Researcher: The target is the polymerase nucleotidyl transferase domain-containing protein from Actinomycetes.

Target sequence: MSVVTVESEALRDLLRAHRLVIDQLLHRYGATHPRLIGSVSRGDATAASDIDLMVDLLPGHGNPLFRVAGLSEELTEALGHRVDVVTPDLLRENVSLTALRDARPL

Starting nanobody, numbered sequentially along its chain: QLQLVESGGGLVQAGGSMRLSCAASGTRIPSLMGWHRQAPGKQRELVAKIYTRYTNYDDSVKGRFTISRDNTKNTVYLQMNSLKVEDTAVYYCAALSVPLGNLGYWGQGTQVTVSS

Modeller: Every structure and every gain, loss or tie discussed here is computed rather than measured.

Researcher: The first mutant has Y to A at position 51, in the binder's CDR2. The tyrosine lies against target L65, V68, A69, V85 and L90 and hydrogen-bonds to the backbone of V68 and V85. Will alanine let the binder engage the target more strongly?

Modeller: No, far less strongly in the prediction, so the starting design remains the baseline. No reliable bound arrangement emerges. A methyl group probably can neither fill this hydrophobic site nor reach its backbone groups.

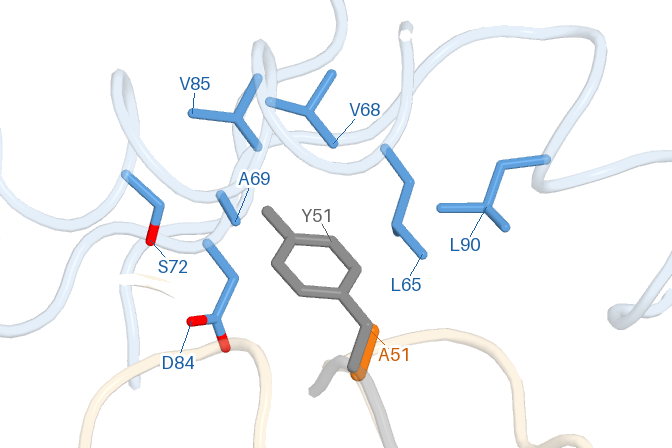
Y to A at position 51, laid onto the baseline pose, with the old side chain gray, the new one orange and target residues including V68, V85 and L90 blue. Dashes in these pictures mark polar contacts in a single prediction; a bond that most other predictions lack is treated as absent in the text.

Researcher: Take Y to F at position 51, in that same site, with L to Y at position 96, a CDR3 residue that grazes target F66. Does the binder hold on any differently?

Modeller: Yes, it is predicted to lose much of its hold, and its placement is uncertain. Losing the hydroxyl of binder Y51 is a plausible cause, but this pair cannot separate the substitutions.

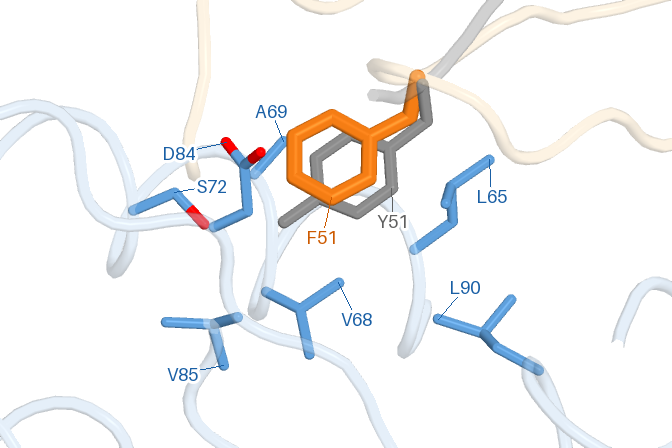
Y to F at position 51, among target L65, V68, A69, V85 and L90.

Researcher: Binder S31, in CDR1, hydrogen-bonds to target S72, R82 and D84, and through its backbone to E73. Does S to Q at position 31, with Y to F at position 51, tend to improve or spoil binding?

Modeller: It spoils predicted binding badly, leaving no trustworthy pose. Glutamine may be too long for serine's polar niche, though the missing tyrosine hydroxyl could also account for the loss.

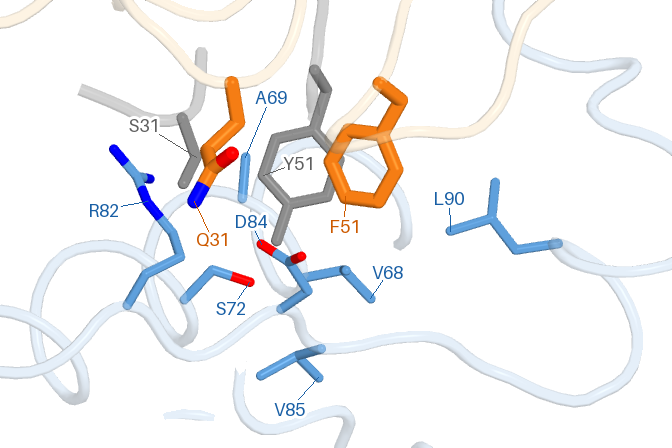
S to Q at position 31 and Y to F at position 51, with target V68, S72, R82, D84 and V85.

Researcher: Tell me whether S to N at position 31, with T to K at position 52, affects binding. The serine makes those hydrogen bonds, and the CDR2 threonine rests against target D84.

Modeller: It seems to: computed binding weakens sharply, with no dependable complex. Lysine might look suited to a nearby aspartate, but both replacements are larger and either could crowd this patch.

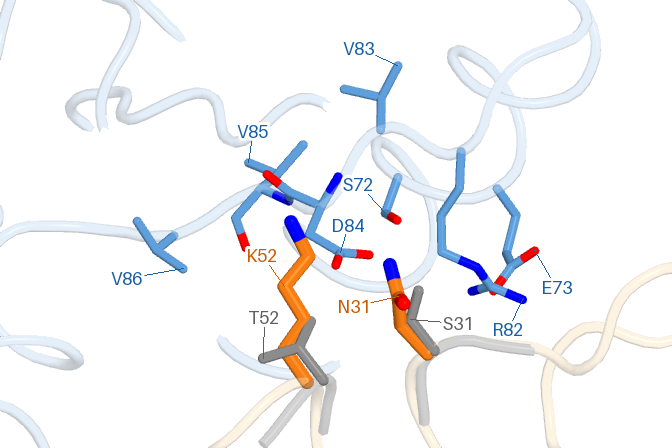
S to N at position 31 and T to K at position 52, laid onto the baseline pose near target S72, R82 and D84.

Researcher: Binder R28, in CDR1, leans on target T76 and hydrogen-bonds to the backbone of G80. What is the expected outcome of R to F at position 28?

Modeller: Binding is likely impaired relative to the baseline. Phenylalanine only brushes target E73. Binder S31 gains packing against E73, but binder I29 and S31 lose their hydrogen bonds to target R82, suggesting that arginine helps position the loop.

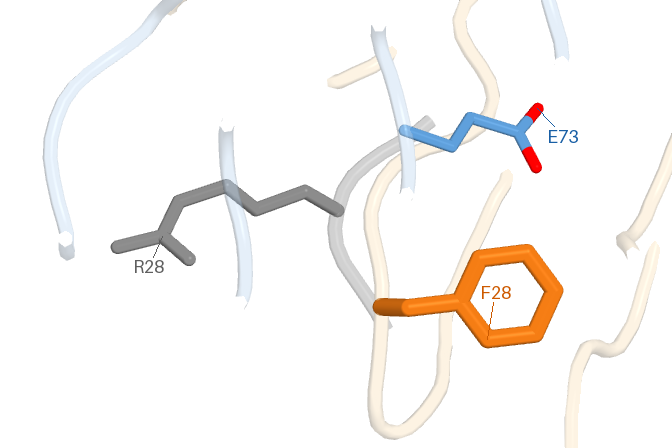
R to F at position 28 beside target E73, with the old binder laid onto the new pose.

Researcher: Binder L32, also in CDR1, sits against target L65, F66 and A69. If the binder carried L to M at position 32, would binding get stronger?

Modeller: No, it is predicted to weaken. Methionine keeps the same partners. Binder Y51 and P99 pick up target S72 and E73 respectively, while binder K49 loses target L65. Branched leucine may fit better than flexible methionine, but the contacts give no clear explanation.

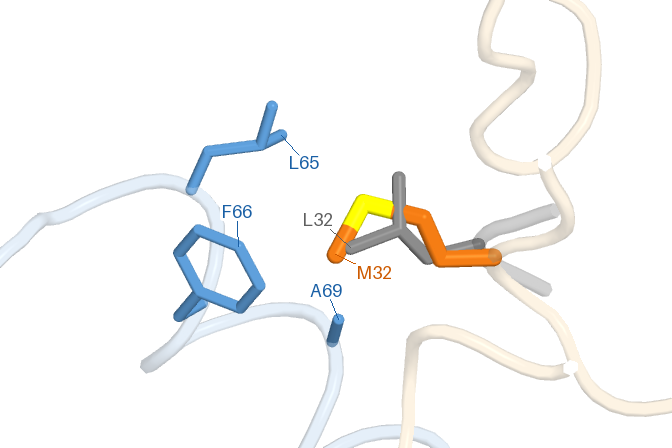
L to M at position 32, against target L65, F66 and A69.

Researcher: Will S to D at position 31 alone, replacing the serine bonded to target S72, E73, R82 and D84, let the binder engage more strongly?

Modeller: No, the modelled engagement is far weaker, and no convincing pose appears. Although target R82 is positive, E73 and D84 are negative, so aspartate probably brings repulsion as well as extra bulk.

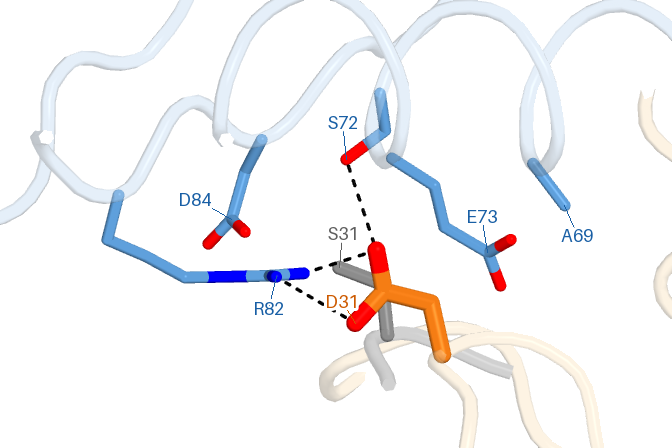
S to D at position 31, among target S72, E73, R82 and D84.

Researcher: If we swap in Y to F at position 51 by itself, where tyrosine bonds to the backbone of target V68 and V85, does the hold change?

Modeller: Yes, the predicted hold falls steeply, and the binder cannot be placed reliably. Only the hydroxyl is removed, so its hydrogen bonds appear essential. This substitution could be enough to explain the earlier pairs containing it.

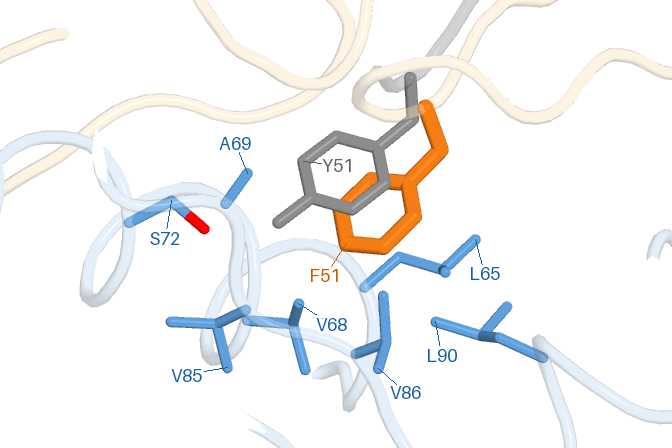
Y to F at position 51, with target L65, V68, V85 and L90.

Researcher: Consider R to H at position 28 with Y to N at position 51. The arginine touches target T76 and G80, and the tyrosine fills the site around V68 and V85. Does this improve or spoil binding?

Modeller: It is expected to spoil it severely, with no credible pose. Asparagine can hydrogen-bond but probably lacks tyrosine's reach and packing surface. The histidine's share is unknown.

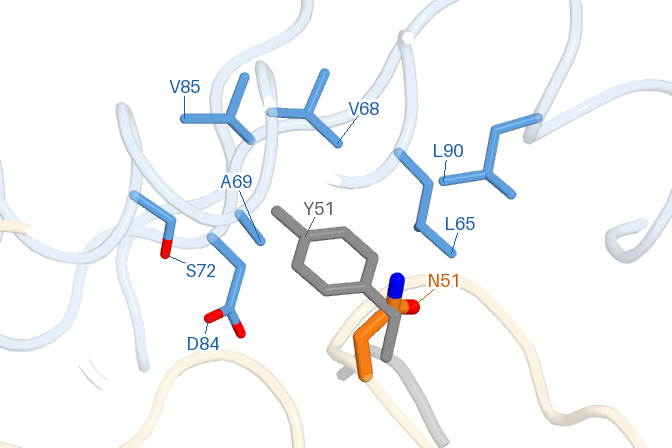
Y to N at position 51, laid onto the baseline pose among target L65, V68, V85 and L90.

Researcher: Binder Y54, in CDR2, lies on target V86, L90 and N94. Tell me whether Y to F at position 54 affects binding.

Modeller: It seems to: predicted binding improves, and this mutant becomes the baseline. The ring keeps those neighbours and adds target L91. This tyrosine shows no hydrogen bond to the target, so shedding its hydroxyl may let the ring settle more comfortably.

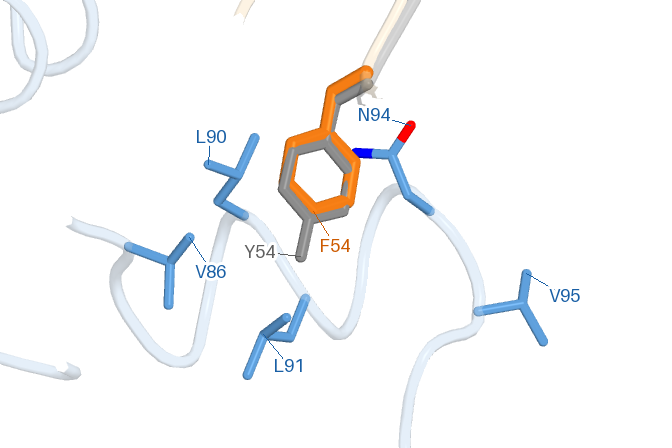
Y to F at position 54, beside target V86, L90, L91 and N94.

Researcher: In CDR3, binder L96 grazes target F66, while binder L100 contacts the target's R28 and Y29. Report the expected outcome of L to Y at position 96 with L to E at position 100.

Modeller: Predicted binding improves, and both join the baseline. Y96 has no persistent target contact, and E100 just skims target F66. Elsewhere, binder R53 gains a salt bridge to target D52, binder V98 gains target F66 and A69, and binder S97 loses A69. The benefit may be indirect, and neither substitution can take sole credit.

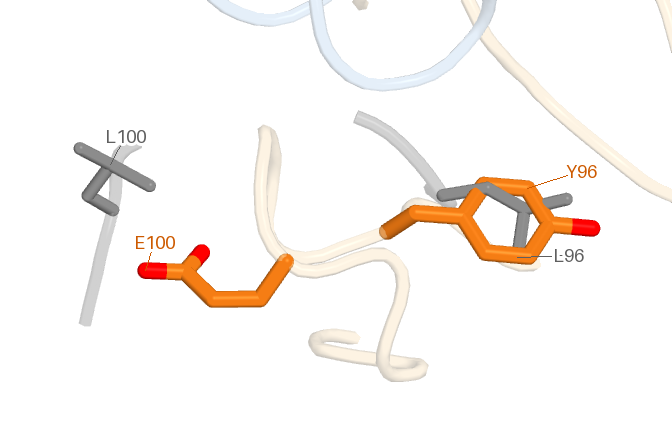
L to Y at position 96 and L to E at position 100, with the old binder laid onto the new pose and no target residue near enough to draw.

Researcher: If this baseline carried Y to M at position 51, replacing the ring lodged among target L65, V68, A69, V85 and L90, would binding get stronger?

Modeller: No, it would weaken greatly, according to the prediction. Methionine touches only V68 and A69, without the backbone hydrogen bonds. Binder F54 loses target V86 and L91, and new hydrogen bonds from binder S31 and T52 do not compensate. Hydrophobicity alone seems insufficient here.

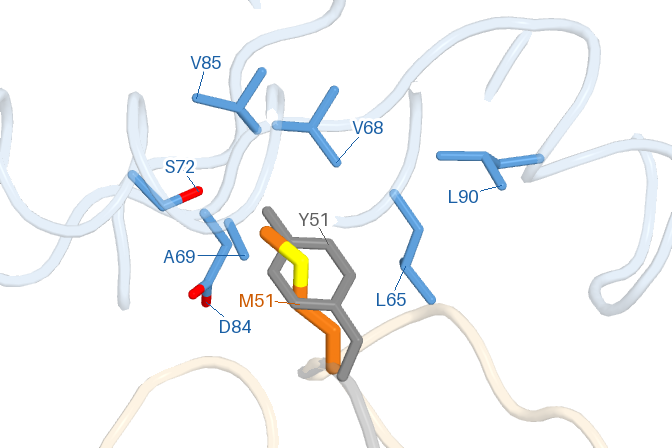
Y to M at position 51, among target L65, V68, A69, V85 and L90.

Researcher: Binder R28 now rests on target T76, and binder F54 on target V86, L90, L91 and N94. Will R to H at position 28 with F to G at position 54 strengthen engagement?

Modeller: No, computed engagement is much weaker, and the pose is unresolved. Glycine removes the side chain and may loosen CDR2, but the histidine could contribute too.

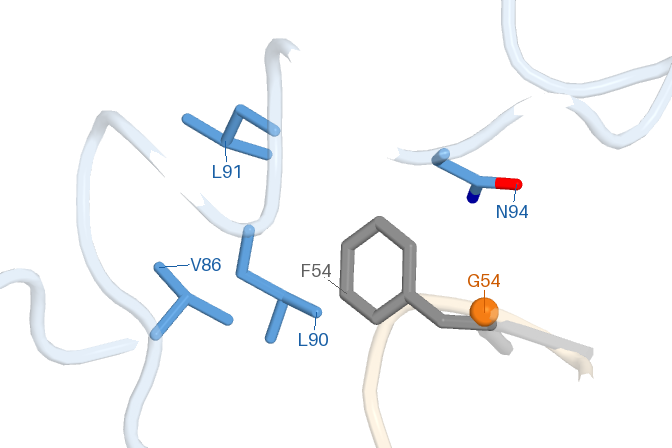
F to G at position 54, laid onto the baseline pose by target V86, L90, L91 and N94.

Researcher: With only F to N at position 54, taking the ring off that same patch, does the binder hold on any differently?

Modeller: Not really; the predicted hold is about the same, and the baseline keeps phenylalanine. Asparagine touches and hydrogen-bonds to target N94, which may offset the lost hydrophobic packing.

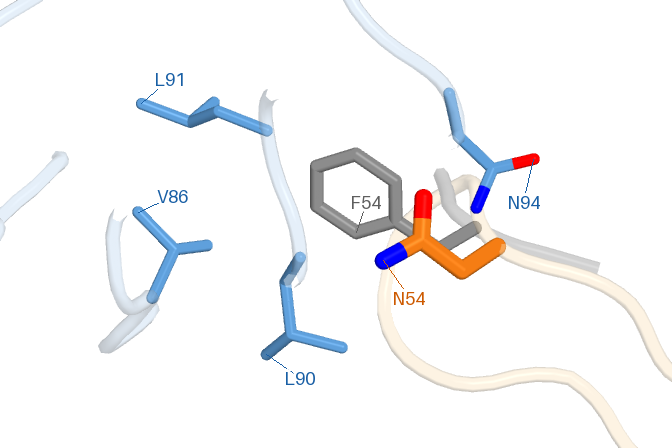
F to N at position 54, with target V86, L90, L91 and N94.

Researcher: Now combine F to N at position 54 with P to E at position 30, where the CDR1 proline lightly touches target E73 and R82. Does that tend to improve or spoil binding?

Modeller: It spoils modelled binding heavily, and the binder shifts. E30 finds no lasting partner, while N54 meets target V68, V86 and L90 and bonds to the backbone of V85 and T87. Binder Y51 and T52 gain hydrogen bonds, but CDR1 loses contacts with target T76, R82 and E73. Since asparagine alone is neutral, the glutamate is implicated, perhaps through lost proline rigidity or repulsion from target E73.

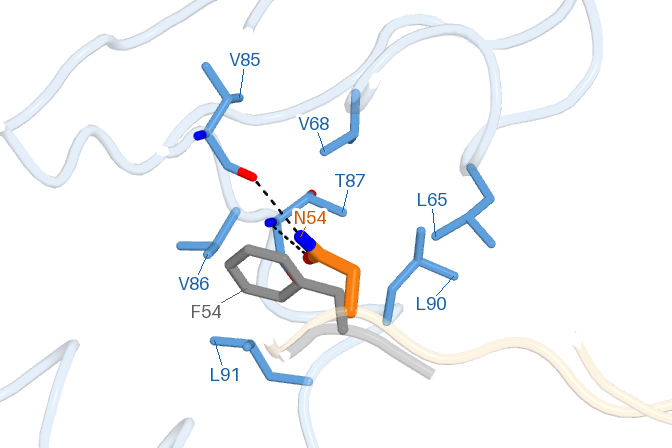
F to N at position 54 near target V68, V85, V86, T87 and L90, with the old binder laid onto the new pose.

Researcher: Binder P99, in CDR3, sits against target Y29. Tell me whether P to S at position 99 affects binding.

Modeller: It seems to: computed binding improves, and serine enters the baseline. It makes no stable target contact itself. However, binder Y96 now bonds to the backbone of target F66 and contacts A69, and binder P30 settles against target E73, while binder V98 leaves target F66, A69 and G70. Removing proline may free the loop to bring Y96 in.

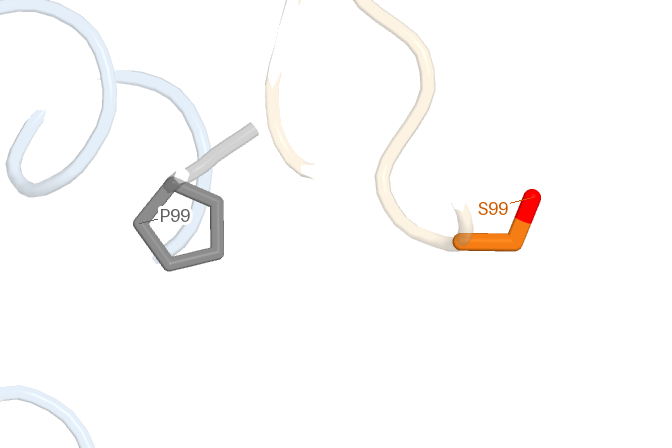
P to S at position 99, with the old binder laid onto the new pose and no target residue within drawing range.

Researcher: Binder V98 now lies against target E73 and E74, and binder G101 skims target F66. What is expected from V to Y at position 98 with G to M at position 101?

Modeller: Binding is predicted to be impaired relative to the baseline. Y98 keeps valine's partners, and M101 only grazes target Y29 and F66. The added bulk buys little contact and may hinder the loop, though which substitution matters is unclear.

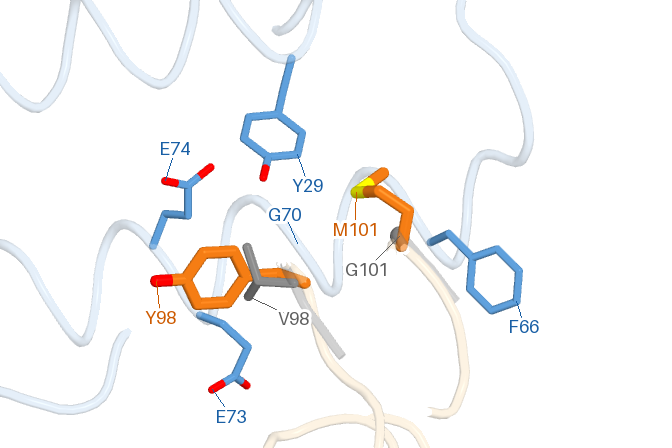
V to Y at position 98 and G to M at position 101, with target Y29, F66, E73 and E74.

Researcher: Would binding get stronger with S to G at position 31 and V to G at position 98? The serine side chain bonds to target S72, R82 and D84, and the valine touches E73 and E74.

Modeller: No, it is expected to weaken drastically. G31 retains only its backbone bond to target E73, and G98 just brushes target F66 and G70. Binder Y96 also loses its hydrogen bond and its packing against target A69 and G70. Both loops probably suffer.

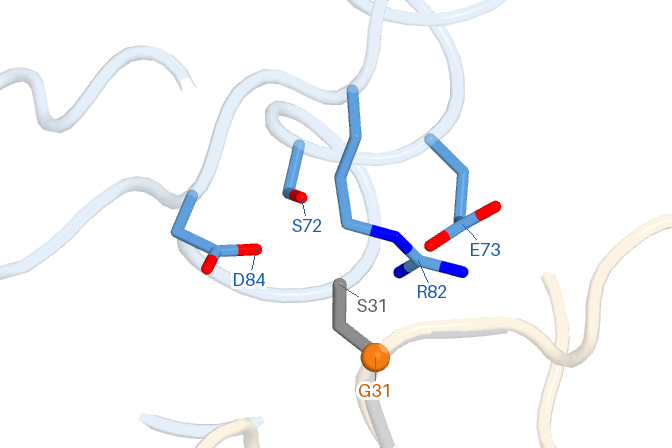
S to G at position 31, among target S72, E73, R82 and D84.

Researcher: Take S to E at position 31, in that polar network, with F to I at position 54, on the patch around target L90. Will the binder engage more strongly?

Modeller: No, far less strongly by prediction, with no reliable pose. Glutamate probably meets the same trouble as aspartate, while isoleucine's effect cannot be separated.

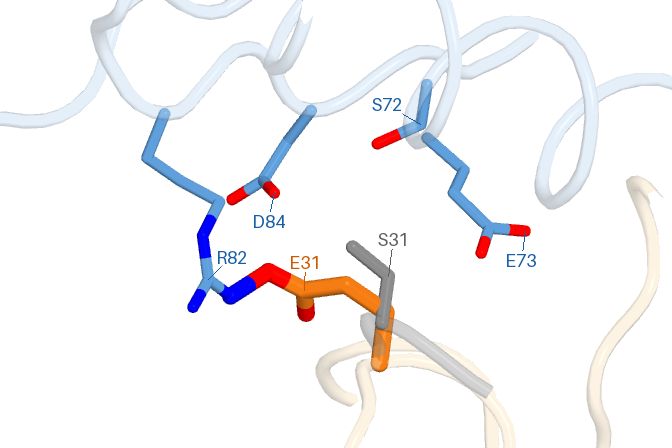
S to E at position 31, beside target S72, E73, R82 and D84.

Researcher: Which design comes out best overall?

Modeller: The one carrying Y to F at position 54, L to Y at position 96, P to S at position 99 and L to E at position 100. Its predicted binding is far better than the starting design's, and its interface is modelled with confidence.

Final sequence: QLQLVESGGGLVQAGGSMRLSCAASGTRIPSLMGWHRQAPGKQRELVAKIYTRFTNYDDSVKGRFTISRDNTKNTVYLQMNSLKVEDTAVYYCAAYSVSEGNLGYWGQGTQVTVSS

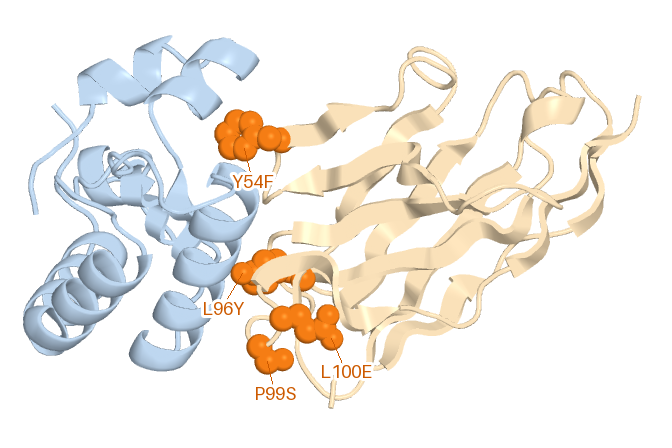
The whole final complex, with the target pale blue, the binder pale orange and side chains that differ from the start as orange spheres.

Researcher: What does this target want from a binder?

Modeller: The predictions favor tyrosine at binder position 51, with its ring in the target's hydrophobic site and its hydroxyl within reach of the V68 and V85 backbone. They also favor a small, neutral hydrogen-bonding serine at binder position 31, facing target S72, R82 and D84. Around these, binder R28, P30 and L32 are preferred to the replacements tried.

Binder position 54 is more tolerant, accepting phenylalanine against target V86, L90 and L91, or asparagine bonded to N94. In CDR3, the favored combination is Y96, S99 and E100, with the tyrosine lying along the target helix from F66 to E73.

The predictions argue against replacing binder Y51, even with phenylalanine, and against acidic residues at positions 30 and 31. On the weaker evidence of paired substitutions, they also discourage glycine at contact positions and extra bulk at positions 98 and 101.